# Side-chain changes in a minibinder against Bacillus sigma-70

A binder for the RNA polymerase subunit sigma-70 from Bacillus faces a mixed chemical problem. The helices at this site carry nonpolar side chains among many lysines and arginines. A partner must fit against both kinds of surface, while paying for any water it strips from charged groups.

Target sequence: MSRPADQIEKIYEEYFQEITKYLYRRTGNMETAKDLAQDVFMKALHGLSSFKGHSSMKTWLYTIAYHTFVNDYRRKIKWTFTNVEEIDFLEQQSFRTPEDHIEKQADIERLWHHIYQLKDSYREVLILRDIQELSYEEVAEILNWTLSKVKTTLHRARLELKRMLHCEEFNK

Starting minibinder, 69 residues: QTEEESEERNVYLNGTPNPEAAAARARRIIERILRYDDDTPEDREALRLMAASGLSAADDDADDPLFRR

All structures and outcomes here were computed, and none was confirmed by experiment. Each trial made one change to the parent sequence, meaning the best design up to that point.

## Trial 1: A57D

Against the target, the A57D form was predicted to perform on a par with the parent sequence. In the binder's fourth helix, A57 had only grazed target K119, Y122 and R156. Aspartate lay against R156 and formed a salt bridge with it, but binder D60 lost its contacts with target Y122, and binder E42 lost a hydrogen bond to target Y136. These losses may have offset the new charge pair. Alanine was retained.

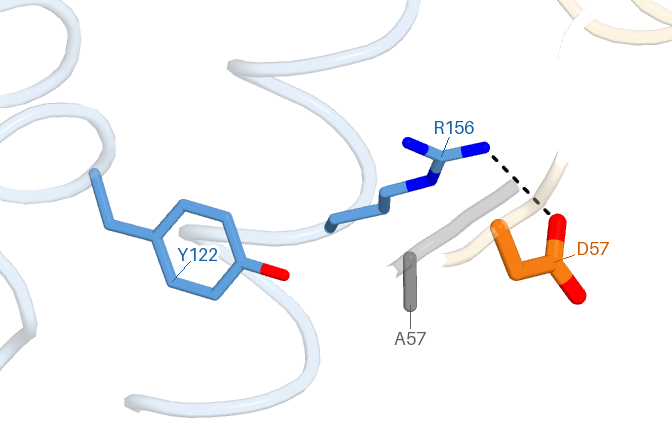
A57D beside target Y122 and R156, with the old side chain in gray, the new one in orange and target residues in blue. Dashes in these pictures mark polar contacts in a single prediction; a bond that most other predictions lack is treated as absent in the text.

## Trial 2: L13W

L13W in the binder produced looser predicted binding than the parent sequence. L13, in the first helix, had rested against target Y24 and W112 while its backbone hydrogen-bonded to target R25. The variant could not be placed reliably, so its contacts were unknown. A rigid indole ring may have been too large for the space that leucine occupied. The change was dropped.

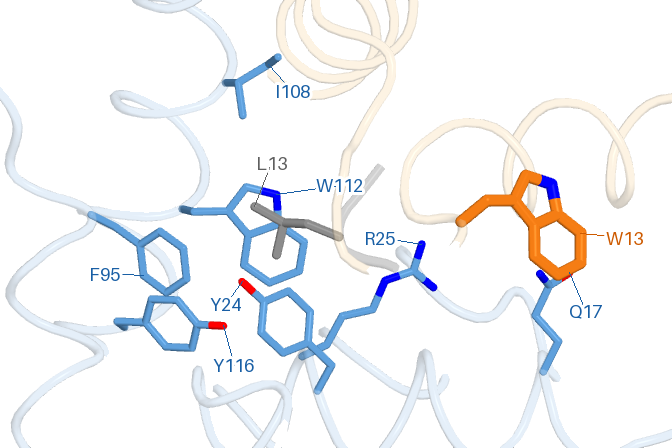
L13W laid onto the earlier design's pose, with target residues including Y24, R25, I108 and W112.

## Trial 3: A57Y

A57Y amounted to a neutral change for predicted binding. Although much larger than the fourth-helix alanine, tyrosine found no lasting partner on the target. Elsewhere, binder E42 lost contact with target Y136, as did binder L49 with target K151. Added bulk did not become added interface, and A57 stayed.

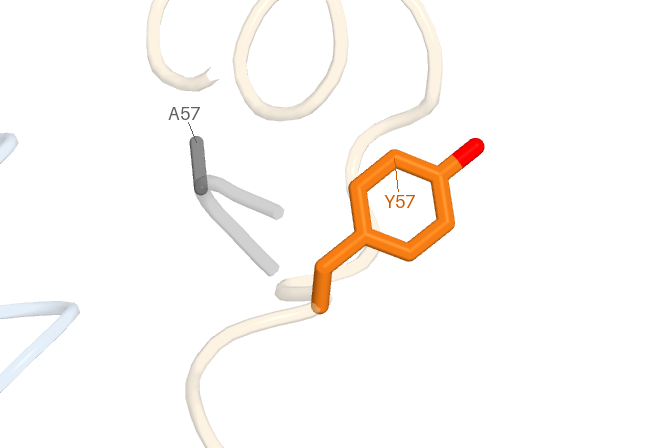
A57Y, with the old binder laid onto the new pose and no target residue near enough to draw.

## Trial 4: N14M

The predicted effect of N14M on affinity was strongly beneficial. In the first helix, asparagine had touched target I108 and hydrogen-bonded to target W112. Methionine gave up that bond and packed against both residues. A polar amide is costly to remove from water, so a flexible, nonpolar side chain probably suited this hydrophobic patch better.

Binder R25 also gained a salt bridge to target E133, while binder Y12 and E42 lost contact with target Q17 and Y136, respectively. N14M entered the parent sequence.

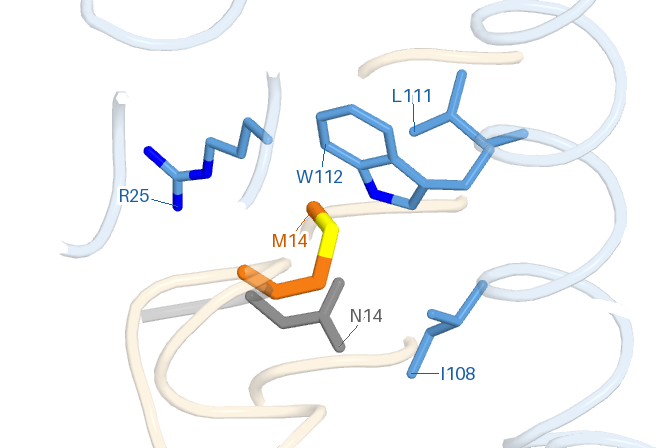
N14M with target R25, I108, L111 and W112.

## Trial 5: R68D

Under R68D, the modelled interface became neither stronger nor weaker. R68, in the binder's terminal loop, had sat near the like charge of target R74. Aspartate removed that potential repulsion but made no stable contact, and binder L66 slipped away from target Y73 and D120. Water may already have screened the two arginines from each other. The change was not kept.

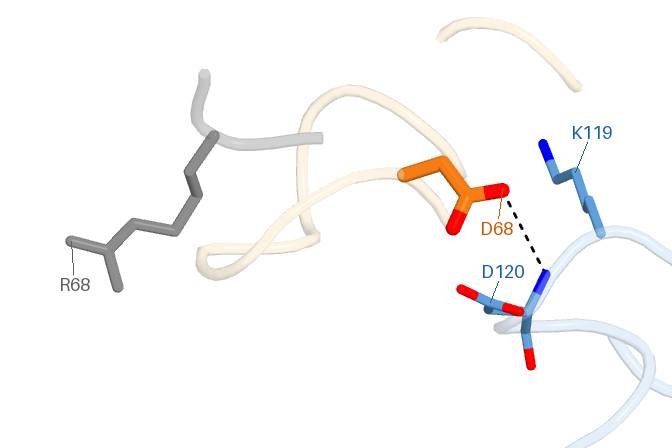
R68D near target K119 and D120, with the old binder laid onto the new pose.

## Trial 6: L34M

The L34M form was expected to bind about as well as the parent sequence. At the end of the second helix, leucine and methionine both lay against target L165 and H166. Two nonpolar side chains of similar size apparently did the same job, and leucine remained.

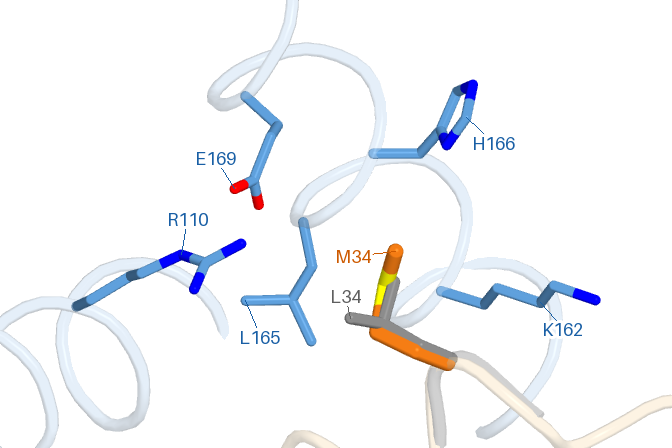
L34M among target R110, K162, L165, H166 and E169.

## Trial 7: P65E

Compared with the parent sequence, P65E produced equivalent predicted binding. Proline in the terminal loop had touched target V70, whereas glutamate held no persistent contact. Nearby, binder D60 regained its hydrogen bond to target Y122, and binder D61 lost one to target S121. The region seemed to exchange contacts of similar value, and P65 was retained.

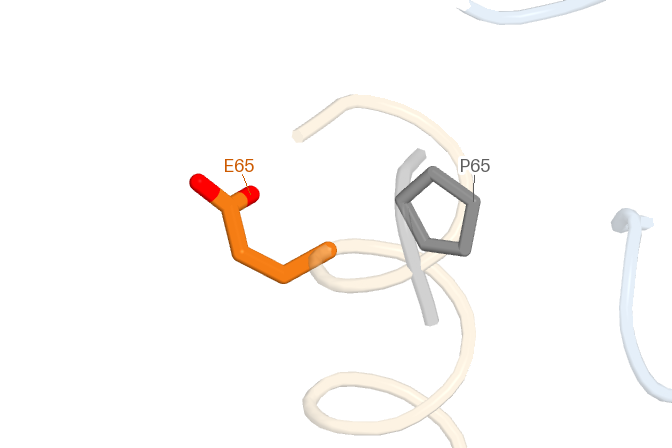
P65E, with the old binder superimposed on the new pose and no target residue within drawing range.

## Trial 8: D43G

D43G counted as an upgrade to predicted binding. At this third-helix position, both aspartate and glycine merely brushed target H155, so direct contact did not explain the result. The differences lay with neighbors: binder D38 gained a hydrogen bond to target H155, and binder E42 gained a salt bridge to target R129 and a hydrogen bond to target Y136.

Removing a carboxylate from this acidic stretch, or loosening its backbone, may have let the remaining acids reach their partners. The parent sequence now carried N14M+D43G.

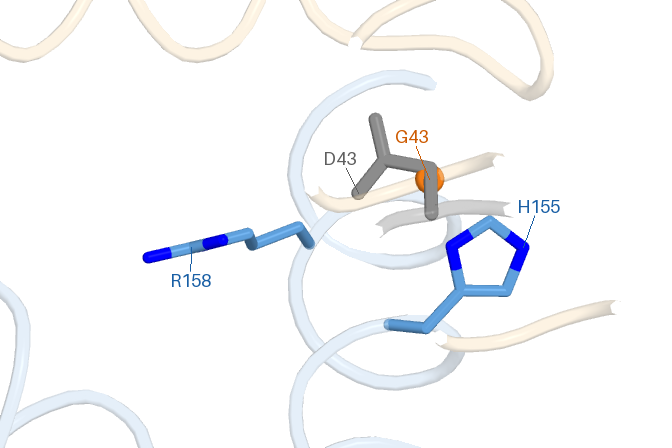
D43G beside target H155 and R158.

## Trial 9: D63Y

No effect on affinity was expected from D63Y. Aspartate in the terminal loop had formed a salt bridge with target K149, which tyrosine only skimmed. Binder L66 meanwhile gained contact with target F69 and V70. Either that packing compensated or the bridge was worth little, as is common for ion pairs exposed to water. D63 stayed.

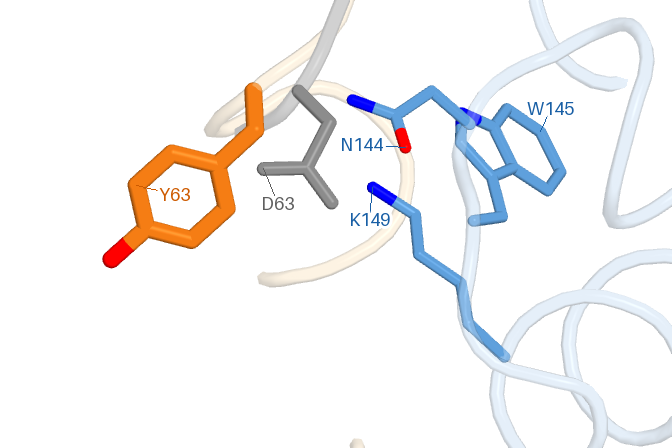
D63Y with target N144, W145 and K149.

## Trial 10: A26L

Under A26L, the predicted interface became weaker. A26, in the second helix, had fitted against target D107 and I108. Leucine kept both and also reached target L111, but binder I29 lost its own contact with that residue. Binder M14 and E20 also stopped packing against target W112 and K104, respectively.

The larger side chain probably acted as a wedge, displacing its neighbors at a cost that new contacts elsewhere did not repay. Alanine was retained.

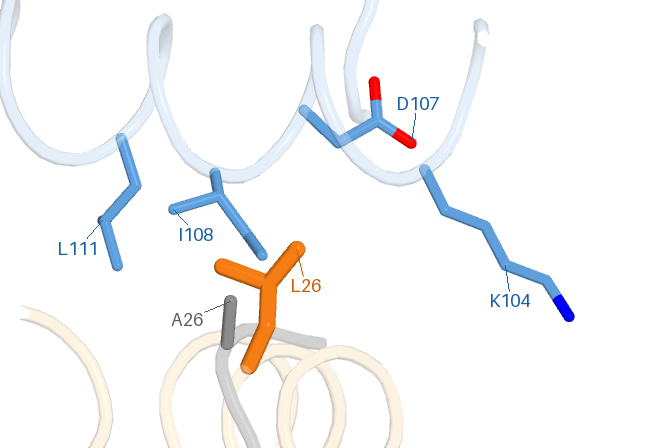
A26L among target K104, D107, I108 and L111.

## Trial 11: Y12F

Against the target, the Y12F form matched the parent sequence in computed performance. From the first helix, either ring lay against target T20, K21, Y24 and M30, and the backbone hydrogen bond to target R25 persisted. The tyrosine hydroxyl therefore appeared dispensable, but removing it offered no advantage, and Y12 remained.

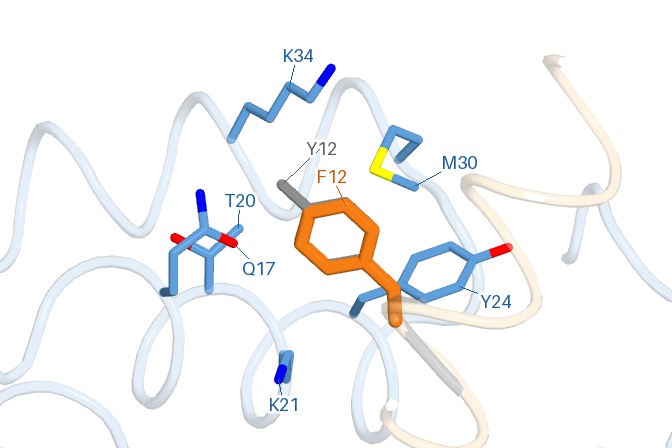
Y12F with target residues including T20, K21, Y24 and M30.

## Trial 12: L66M

L66M gave predicted binding equivalent to that of the parent sequence. Leucine in the terminal loop had touched target Y73, and methionine extended this to target F69, V70 and D120. The wider contact brought no evident benefit, perhaps because holding a flexible side chain and loop in place carries its own cost. The change was set aside.

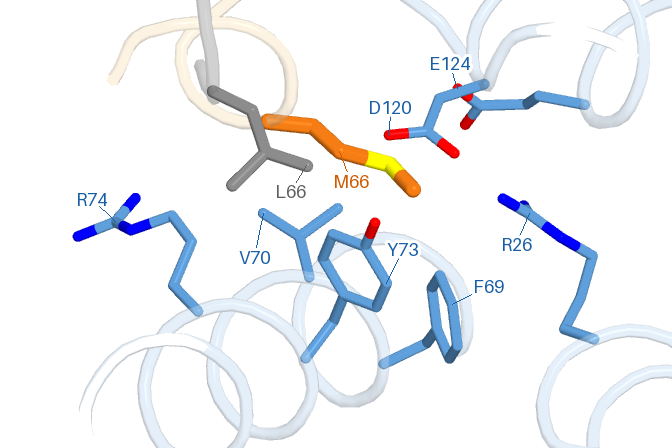
L66M with target residues including F69, V70, Y73 and D120.

## Trial 13: P65Q

P65Q was best regarded as neutral for predicted binding. In the current parent sequence, the loop proline touched target V70 and made a backbone hydrogen bond to target R74. Glutamine kept neither. Binder D64 gained contacts with target K119, D120 and S121, while binder D59 and D60 lost hydrogen bonds to target K149 and T153. The shifts appeared to balance, and proline stayed.

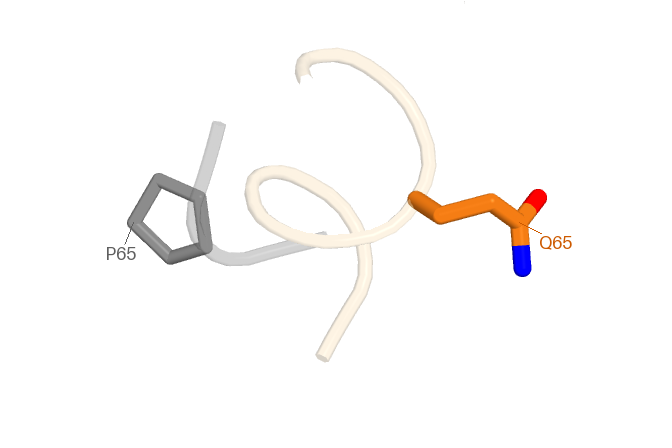
P65Q, with the old binder laid onto the new pose and no target residue close enough to show.

## Trial 14: R25K

The computed effect of R25K on affinity was negligible. Binder R25, in the second helix, had hydrogen-bonded to the backbone of target I131 and paired with target E133, but it also lay near the target's own R25. Lysine kept the hydrogen bond and lost both the salt bridge and the close approach of like charges, which may have cancelled. Binder E8 also lost its salt bridge to target K34. Arginine was retained.

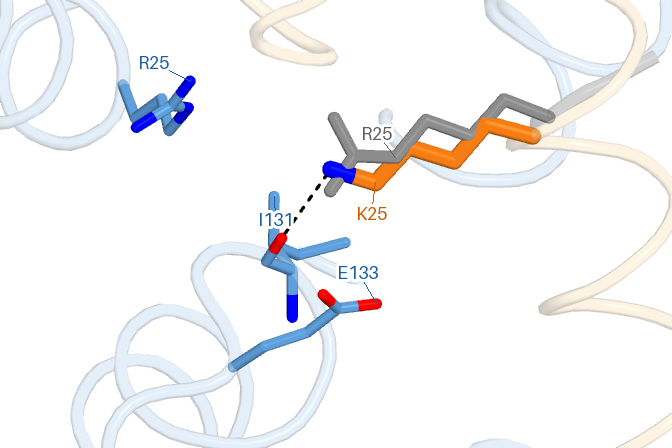
Binder change R25K beside target R25, I131 and E133.

## Trial 15: P65E

Under P65E, now made with D43G present, the modelled interface grew neither stronger nor weaker. Glutamate gave up the loop proline's contacts with target V70 and R74. As with glutamine, binder D64 engaged target K119, D120 and S121, suggesting that this rearrangement followed from losing proline more than from its replacement. The change was not carried forward.

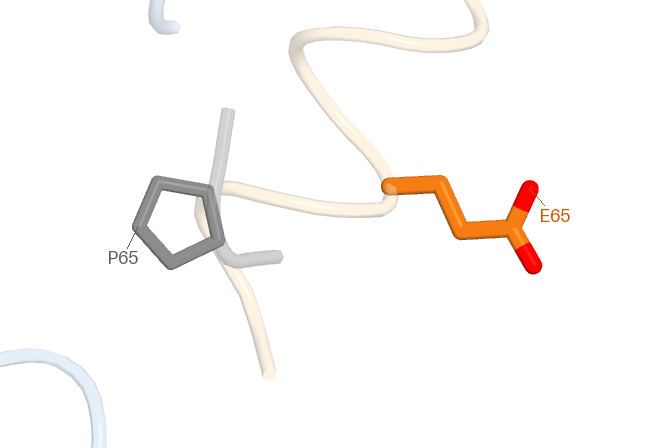
P65E, with the old binder overlaid on the new pose and no target residue near enough to appear.

## Trial 16: L49S

The L49S form was predicted to perform about as well as the parent sequence. In the third helix, serine touched target S148 and K151 just as leucine had, although binder D59 and D60 lost hydrogen bonds elsewhere. This polar part of the target probably offered little reward for a large hydrophobic side chain. L49 remained.

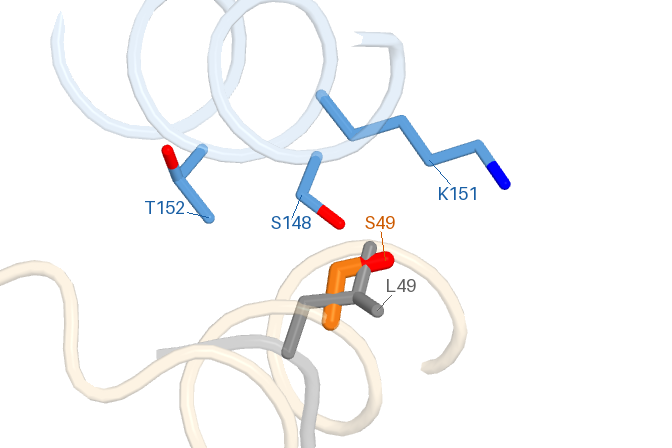
L49S beside target S148, K151 and T152.

## The resulting design

The best design was N14M+D43G, which was predicted to bind far better than the starting sequence and had a confidently modelled interface.

Final sequence: QTEEESEERNVYLMGTPNPEAAAARARRIIERILRYDDDTPEGREALRLMAASGLSAADDDADDPLFRR

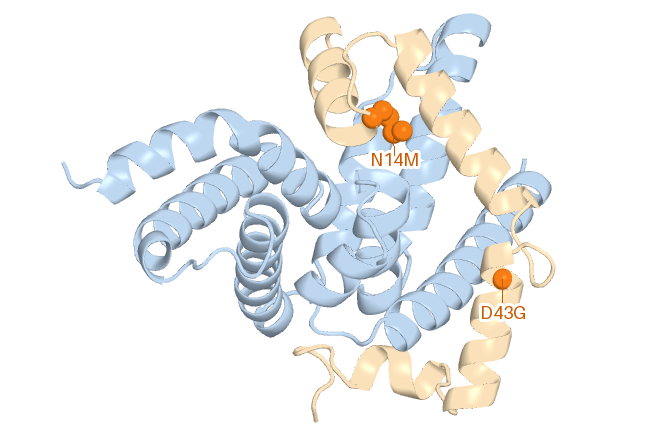
The whole final complex, with the target in pale blue, the binder in pale orange and the N14M+D43G positions as orange spheres.

## What this target wants from a binder

The predictions favored close nonpolar packing on target I108, L111 and W112. Methionine at binder position 14 contacted all three in the final model and was much preferred to asparagine. Size mattered around it: leucine was favored over tryptophan at position 13, and alanine over leucine at position 26, so added bulk at those positions is best avoided. Binder I29, I30, I33 and Y36 continued the packed surface toward target L165 and H155, although they were not varied. Position 12 accepted either aromatic ring tried, and position 34 either leucine or methionine.

Near target R129, H155 and R158, the predictions favored glycine over aspartate at binder position 43, apparently because the acidic side chains of binder D38 and E42 could then engage. Binder D60 and D61 supplied further negative charge opposite target R156 and K119, but an extra acid at position 57 added nothing overall.

The changes tried at binder positions 25, 49, 63, 65, 66 and 68 also made little predicted difference, even when contacts appeared or vanished. The predictions favored side chains that suited their patch of the target and left their neighbors room to bind.